# Reading substitutions in a nanobody against an HPr domain-containing protein

The target is an HPr domain-containing protein from Blautia.

Target sequence: MCVQVCFKEVNEIVNFVNKVSEAPFQIDACYGSYMVDAKSIMGMMAIGAGKKVELKIYSDEGVGNLEQLIRTYAA

Starting nanobody, numbered sequentially along the chain: DVQLVESGGGLVQAGGSLRLSCAASGFTFSDYNMYWGRQAPGKGREWVSFIKKDGSSKAYASSVKGRFTISRDNAKNTLYLQMNNLKPEDTALYYCAKADLEDEELVVSWGQGTQVTVSS

In silico complex, binder last:
Amino acid sequence: MCVQVCFKEVNEIVNFVNKVSEAPFQIDACYGSYMVDAKSIMGMMAIGAGKKVELKIYSDEGVGNLEQLIRTYAA
Amino acid sequence: DVQLVESGGGLVQAGGSLRLSCAASGFTFSDYNMYWGRQAPGKGREWVSFIKKDGSSKAYASSVKGRFTISRDNAKNTLYLQMNNLKPEDTALYYCAKADLEDEELVVSWGQGTQVTVSS
Repeated sequence: MCVQVCFKEVNEIVNFVNKVSEAPFQIDACYGSYMVDAKSIMGMMAIGAGKKVELKIYSDEGVGNLEQLIRTYAA
Repeated sequence: DVQLVESGGGLVQAGGSLRLSCAASGFTFSDYNMYWGRQAPGKGREWVSFIKKDGSSKAYASSVKGRFTISRDNAKNTLYLQMNNLKPEDTALYYCAKADLEDEELVVSWGQGTQVTVSS
């Protein structure tokens, strides 16, 4: 499952990473040719705010409690 | 060679303060965002704080927000962490880090760390 998100400033990245770190499934964040673990604050900060980022969500059963979080930052 | 050298750790009583420094060399310090992390005994590494390369934007882990302040002096190639109202759970090896996107991969350079021990 792939979705696009954008963060307006660095504290949105912190909030996002804190919440996705609790997910039982892997999430990757892609920007251009880069791919980082969406649960990695350092990786997500290296991409930075103000960029359209593609999330690759590795779940067979949907996103559960993360649906609202994804809609909050949907680009 | 990228070198990151932390200092300022020590033993302090709960409620106390310490100021950590990280001396950077081997790269253009002002071109890079910087981070503090920590590792408590028997635990994985935990991100603590972030500062943008020009100092205009800062972020903190929820466990330290309001108590810790990150800053940088790009003229001195030095990163700082002011730690106030220290708690025993802040006991850890503290290290600074630089992270880059290189060749489609995240590359992280870590310092050796400085020990902070907070007694109750």

All structures and effects described here are predicted by a model, and none has been tested experimentally.

## 1. K53G/D100S/V108I

Does K53G/D100S/V108I improve or worsen predicted binding to the target? Neither; it looks neutral. Binder positions 53 in CDR2 and 100 in CDR3 make no lasting contact before or after. In CDR3, V108 rests against target M42, while the larger isoleucine only grazes it. The starting design remains the incumbent, the best so far and the basis for the next variant.

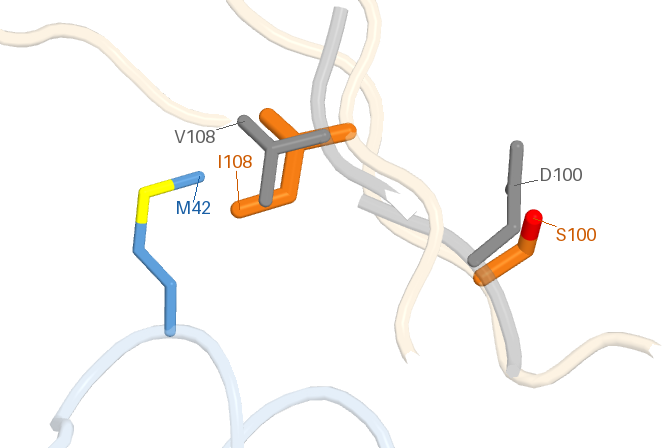
V108I and D100S with target M42, showing old side chains in gray, new ones in orange and the target in blue. Throughout, dashed lines are the polar contacts of just the one model drawn; some don't hold up in repeat predictions, and the text doesn't count them.

## 2. K53Y/S57Q

Is predicted binding preserved, improved or reduced following K53Y/S57Q? Improved. In CDR2, S57 only brushes target V10, whereas Q57 lies against it and hydrogen-bonds to its backbone. Binder W47 also gains packing with target M45, and binder A59 with target V10. Position 53 stays out of contact, so glutamine's longer reach is the likelier cause, though it is not tested alone. Both substitutions carry forward.

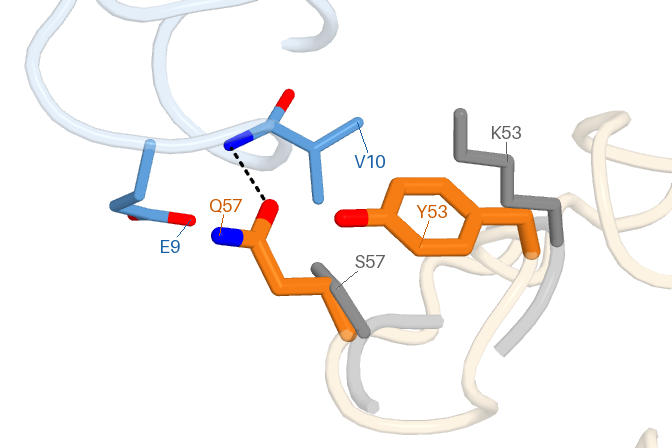
S57Q and K53Y with target E9 and V10.

## 3. Q57L/E104G/E105S

If the binder carried Q57L/E104G/E105S, would its predicted binding get stronger? No, it would weaken. Leucine's side chain cannot make the hydrogen bond to target V10 and hardly meets that residue, and the packing just gained by binder W47 and A59 disappears. In CDR3, G104 trades packing against target S33 for a main-chain hydrogen bond with target M35, while S105 skims target Y34. Binder W110 gains contact with target M42, but the losses apparently dominate. The incumbent stays.

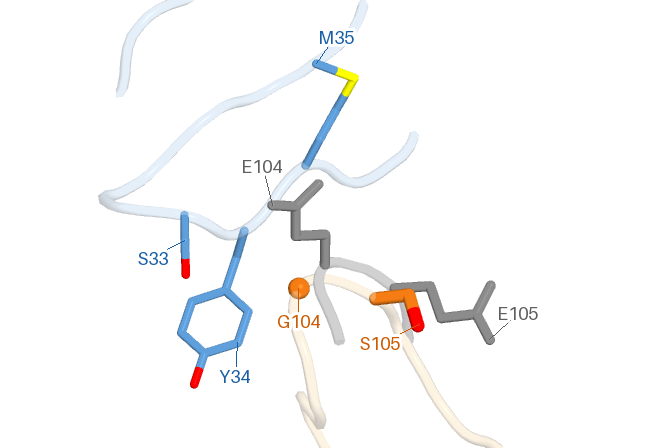
E104G and E105S with target S33, Y34 and M35.

## 4. F50Q/L106I

Say we engineer F50Q/L106I into the binder: gain, loss or no real change in predicted binding? A large loss. In the incumbent, F50 in CDR2 presses against target V10 and M45, and L106 in CDR3 against target M42 and G43. The variant cannot be placed reliably on the target and is dropped. Replacing a nonpolar ring with an amide could be responsible, as could moving the branch point at 106.

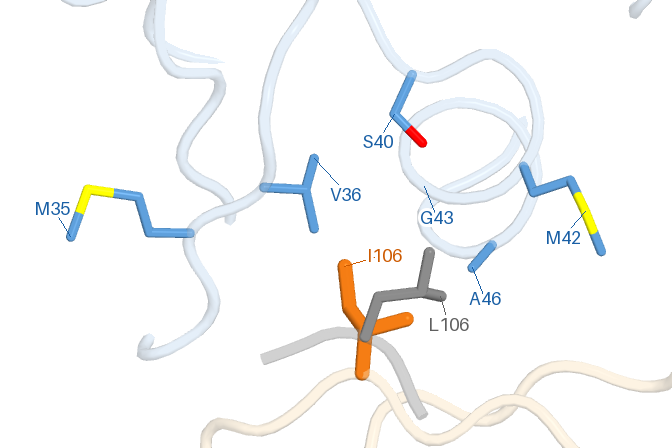
L106I overlaid on the incumbent's pose, with target residues including M42 and G43.

## 5. K52S/E105S

Can you tell whether K52S/E105S improves or worsens predicted binding? It improves it. Position 52 in CDR2 has no stable contact either way. S105 lightly touches target Y34 and M35, which E105 does not, while binder W47 and A59 lose their packing with target M45 and V10, respectively. These contacts do not explain the gain. The variant becomes the incumbent.

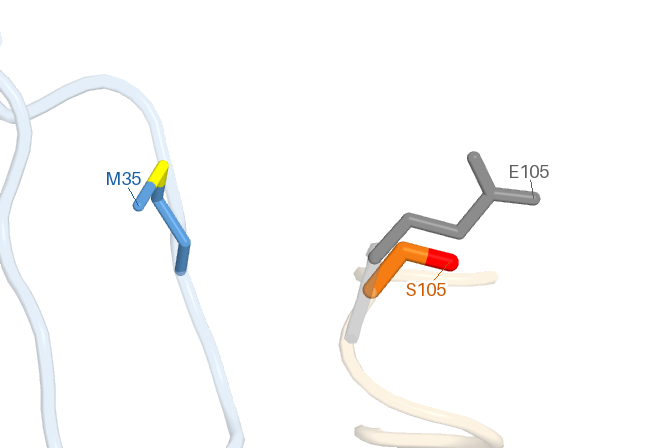
E105S with target M35.

## 6. D31S/K58F/V107H

Following D31S/K58F/V107H, is modelled binding preserved, improved or reduced? Improved. In CDR2, K58 only grazes target V10 and N11, whereas F58 makes a backbone hydrogen bond to N11. That bond does not involve the ring, so any benefit may come from how the chain sits. Binder positions 31 in CDR1 and 107 in CDR3 remain without steady contacts. Credit cannot be divided among the substitutions, and all three carry forward.

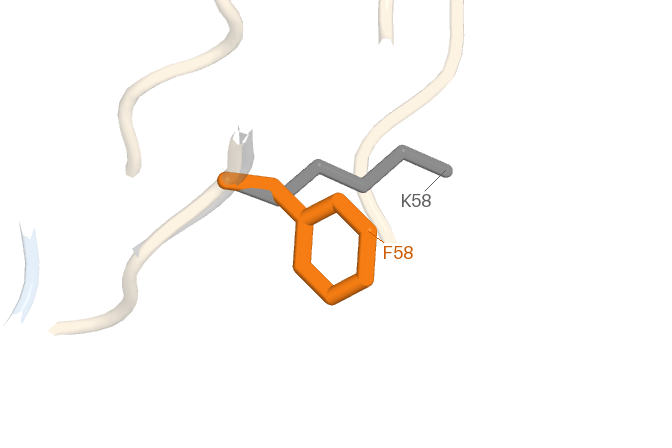
K58F, with no target residue near enough to be drawn.

## 7. E102R/V108Y

Would predicted binding get stronger if the binder carried E102R/V108Y? No, it would weaken instead. In CDR3, R102 skims target Y34 as glutamate does, and Y108 keeps valine's contact with target M42. The losses lie nearby: binder L106 comes away from target M42 and G43, and binder E104 loses the main-chain hydrogen bond to target M35 that it makes in the incumbent. The bulky tyrosine or the reversed charge may displace the loop. Neither is kept.

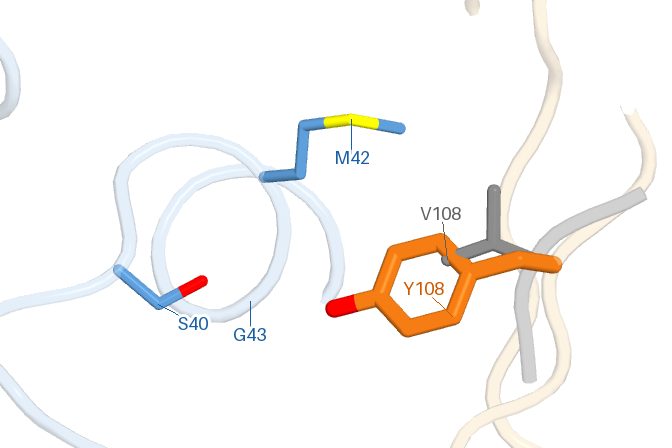
V108Y with target S40, M42 and G43.

## 8. F50S/L106N

Suppose we introduce F50S/L106N: gain, loss or no real change in computed binding? A large loss. No dependable bound arrangement emerges. Serine and asparagine are polar, and probably replace poorly the nonpolar surfaces that F50 offers target V10 and M45 and that L106 offers target M42 and G43. The incumbent stands.

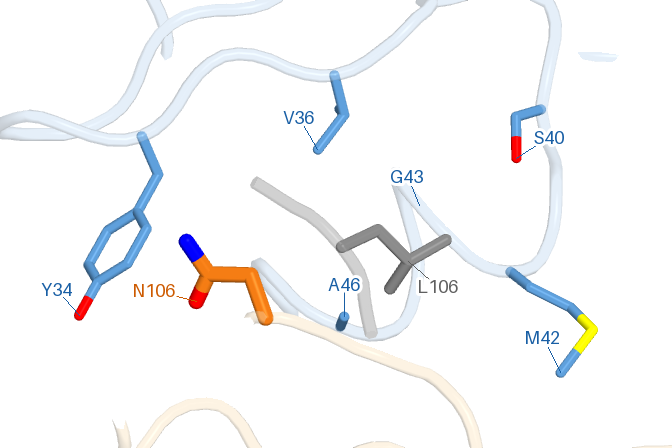
L106N overlaid on the incumbent's pose, with target residues including V36, M42 and G43.

## 9. Y35V/Q57Y/A59T

Does Y35V/Q57Y/A59T improve or worsen predicted binding? It worsens it greatly. In the incumbent, Y35 in CDR1 lies against target M42 and M45, Q57 bonds to the backbone of target V10, and A59 in CDR2 lightly meets target V10, N11, V14 and M45. The variant's position is too uncertain to read new contacts. Valine may leave a gap beside the methionines, or the larger CDR2 residues may crowd the target. It is discarded.

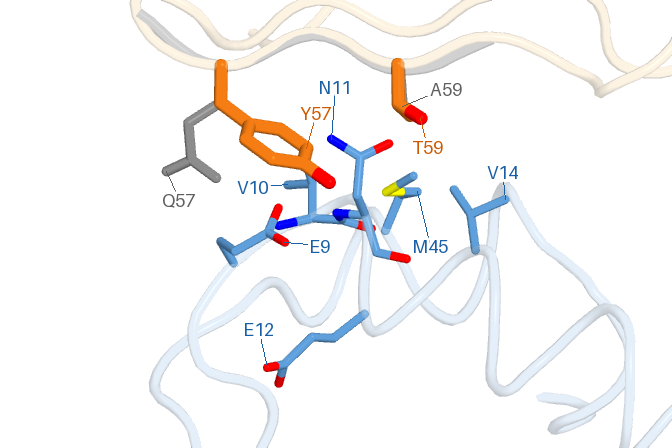
Q57Y and A59T overlaid on the incumbent's pose, with target residues including V10, N11, V14 and M45.

## 10. F58W/A59L

Is predicted binding preserved, improved or reduced after F58W/A59L? Sharply reduced. L59 packs more fully than alanine against target V10, N11 and V14, yet W58 loses the hydrogen bond to target N11, and binder Q57 loses its bond to target V10. Extra bulk plausibly pushes CDR2 out of position, and hydrogen bonds tolerate little change in distance. The incumbent is unchanged.

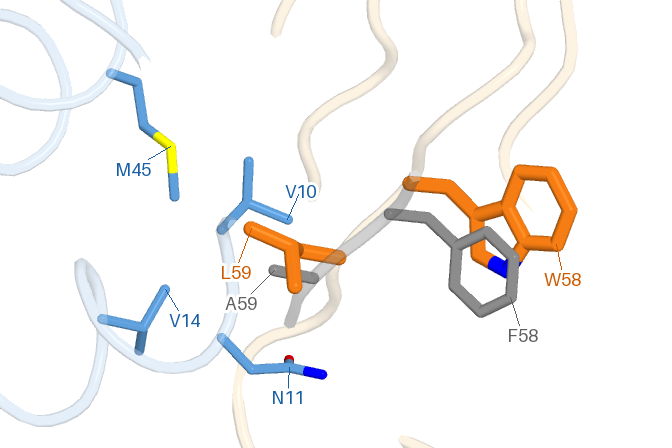
A59L and F58W with target V10, N11, V14 and M45.

## 11. F58V/L101K/E102Y

If the binder carried F58V/L101K/E102Y, would its modelled binding strengthen? No, it would weaken. In CDR3, L101 nestles against target Y34, A46 and I47. Lysine keeps Y34 and A46, presumably through its hydrocarbon stem, but loses I47, and Y102 gives up a faint contact with target Y34. V58 retains the backbone bond to target N11, so that bond needs no aromatic ring. A charge in a nonpolar patch is a likely cost, and the variant is dropped.

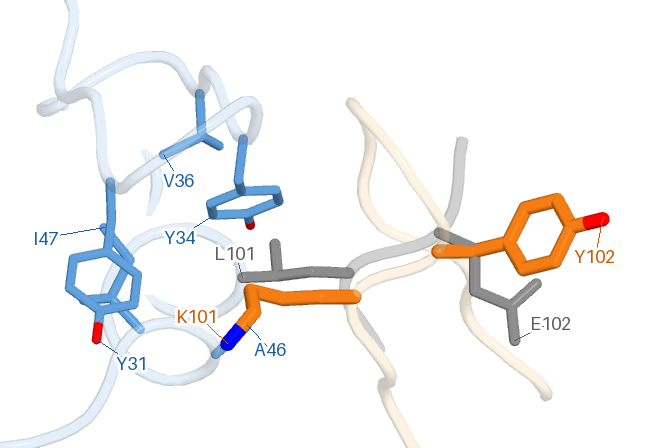
L101K and E102Y with target Y31, Y34, V36, A46 and I47.

## 12. S31D/V108T

Say we build in S31D/V108T: gain, loss or no real change in predicted binding? Loss. Position 31 returns to aspartate and still has no steady contact. Threonine resembles valine in shape but swaps a methyl for a hydroxyl, and packing against target M42 fades to a light touch. Polarity may suit that methionine poorly, although the restored charge could also matter. The incumbent stays.

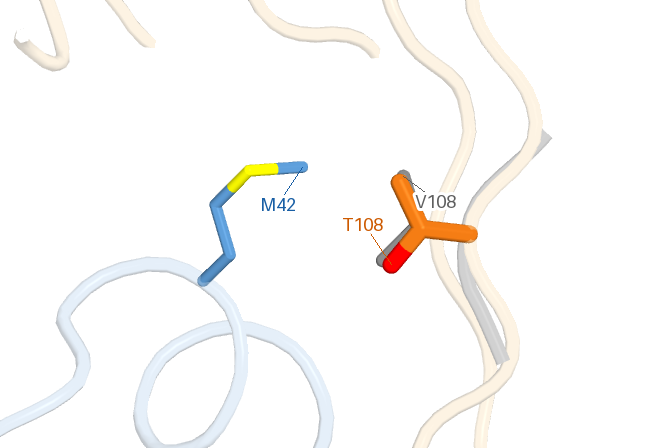
V108T with target M42.

## 13. N33Y/F50Y/L106S

Can you tell whether N33Y/F50Y/L106S helps or harms predicted binding? It harms it severely. The variant has no trustworthy placement, so only the old contacts offer clues. N33 in CDR1 just reaches target M45, and tyrosine may not fit there. F50Y adds a hydroxyl near target V10 and M45, while L106S removes most of the side chain covering target M42 and G43. Any of these could contribute, and none is kept.

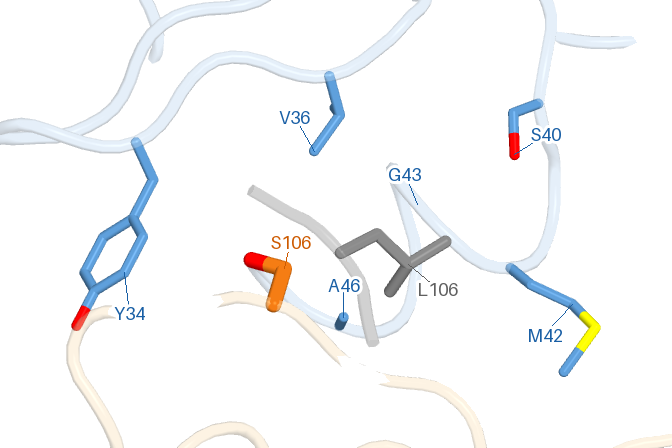
L106S overlaid on the incumbent's pose, with target residues including M42, G43 and A46.

## 14. Q57A/V108I

Is computed binding preserved, improved or reduced following Q57A/V108I? Reduced. Alanine loses the hydrogen bond to target V10 and scarcely reaches it, although binder W47 and A59 regain packing with target M45 and V10. I108 still rests against target M42. Since V108I is also part of the neutral first variant, losing glutamine is the likelier cause. The incumbent holds.

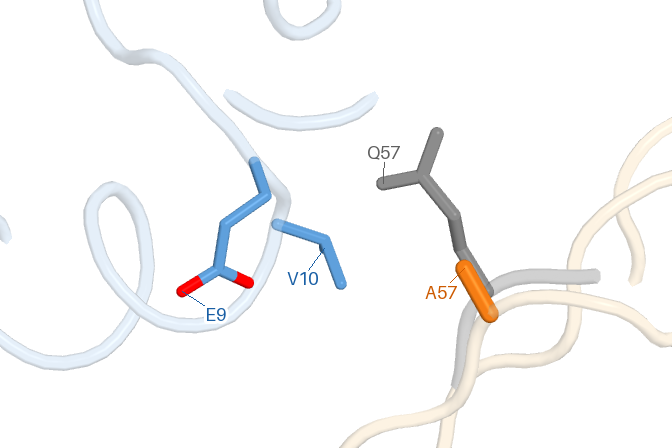
Q57A with target E9 and V10.

## 15. L101E/E102I

Would the binder be expected to bind more strongly with L101E/E102I? No, far more weakly. E101 keeps target Y34 but loses target A46 and I47, and I102 makes no lasting contact. Binder E104 also loses its bond to target M35, and binder L106 its contact with target G43. A carboxylate is costly to bury against nonpolar residues, which may unsettle the whole loop. The variant is set aside.

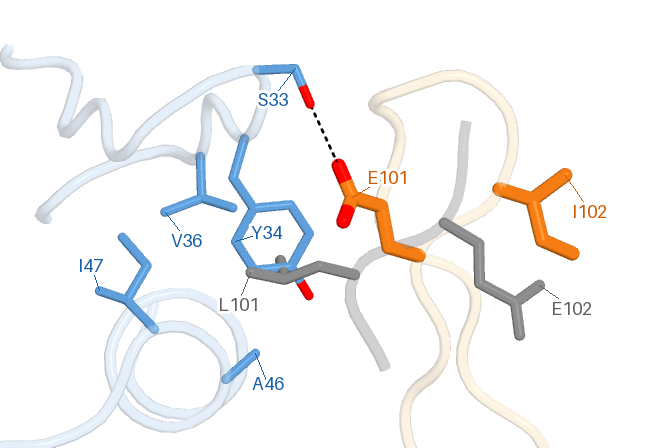
L101E and E102I with target S33, Y34, V36, A46 and I47.

## 16. A97V/L101G

Suppose we make A97V/L101G: gain, loss or no real change in predicted binding? A large loss. The complex can no longer be modelled with confidence. Glycine has no side chain to lay against target Y34, A46 and I47, and it makes loops more flexible. At the base of CDR3, A97 only brushes target M42, but a larger valine could also disturb the fit. Neither substitution carries forward.

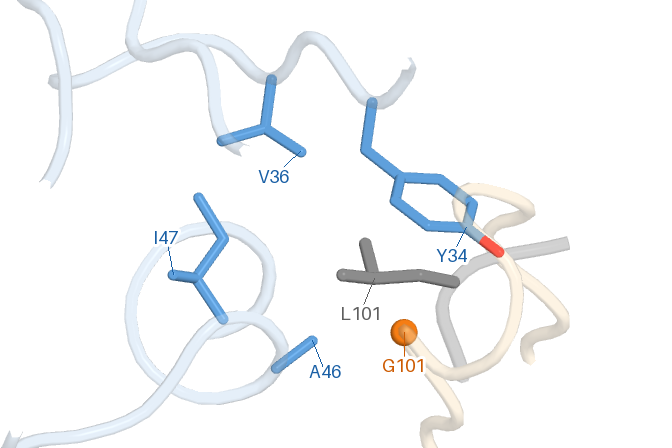
L101G overlaid on the incumbent's pose, with target Y34, V36, A46 and I47.

## 17. F58A/L106G

Does F58A/L106G improve or worsen modelled binding? It worsens it greatly. The variant finds no reliable seat on the target. Alanine could in principle keep the backbone bond from position 58 to target N11, as valine does, whereas glycine cannot replace leucine's bulk against target M42 and G43. That points toward L106G without isolating it. The incumbent remains.

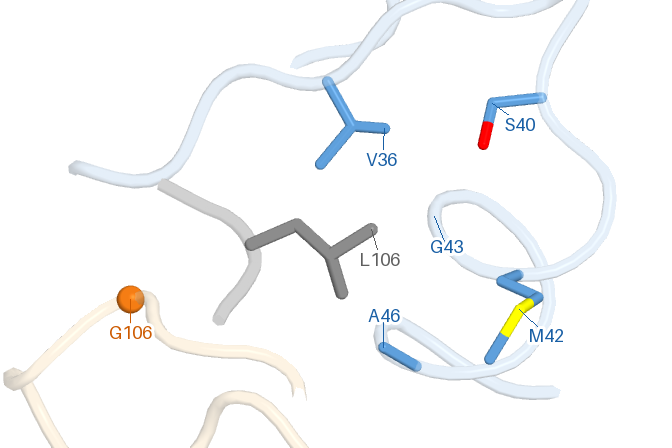
L106G overlaid on the incumbent's pose, with target V36, S40, M42, G43 and A46.

## 18. L101P/S105Y

Is predicted binding preserved, improved or reduced with L101P/S105Y? Greatly reduced. P101 keeps target Y34 but loses target A46 and I47, and Y105 grazes target Y34 but no longer M35. Binder L106 gains target Y34 while losing G43, and binder E104 loses its bond to target M35. Renewed packing between binder W47 and target M45 does not compensate. Proline's rigid backbone or tyrosine's bulk probably reshapes CDR3, and the variant is dropped.

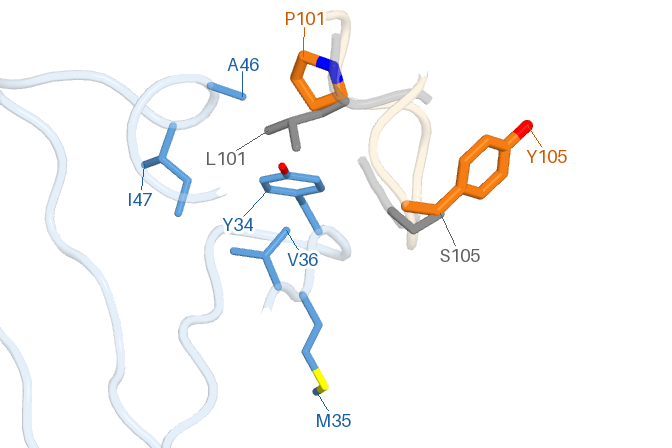
L101P and S105Y with target Y34, M35, V36, A46 and I47.

## What the target asks of a binder

The best design overall is variant 6, which carries D31S/K52S/K53Y/S57Q/K58F/E105S/V107H relative to the start. It is predicted to bind far better than the starting nanobody, with moderate confidence in the modelled interface.

Final sequence: DVQLVESGGGLVQAGGSLRLSCAASGFTFSSYNMYWGRQAPGKGREWVSFISYDGSQFAYASSVKGRFTISRDNAKNTLYLQMNNLKPEDTALYYCAKADLEDESLHVSWGQGTQVTVSS

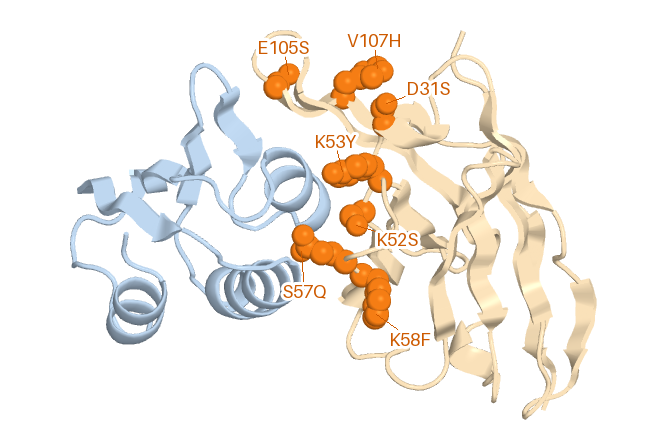
The final complex, with the target in pale blue, the binder in pale orange and side chains that differ from the start as orange spheres.

The predictions favor a largely nonpolar binder surface over the target's helices. The binder's aromatic Y35, F50 and framework W110 together cover target V10, M42 and M45, while framework W47 meets target V14 and I41. In CDR3, the favored residues are aliphatic: leucine at 101 against target Y34, A46 and I47, leucine at 106 against target M42 and G43, and valine, or perhaps isoleucine, at 108 against target M42.

Around this core, the predictions favor glutamine at binder position 57 to reach the backbone of target V10, a small residue at 59, and backbones placed so that 58 bonds to target N11 and 104 to target M35.

Because every variant combines substitutions, the preferences at single positions are inferences. With that caution, the predictions argue against charge, glycine or proline at binder position 101, small or polar replacements at 50 and 106, threonine or tyrosine at 108, and added bulk that gains packing at the expense of the hydrogen bonds.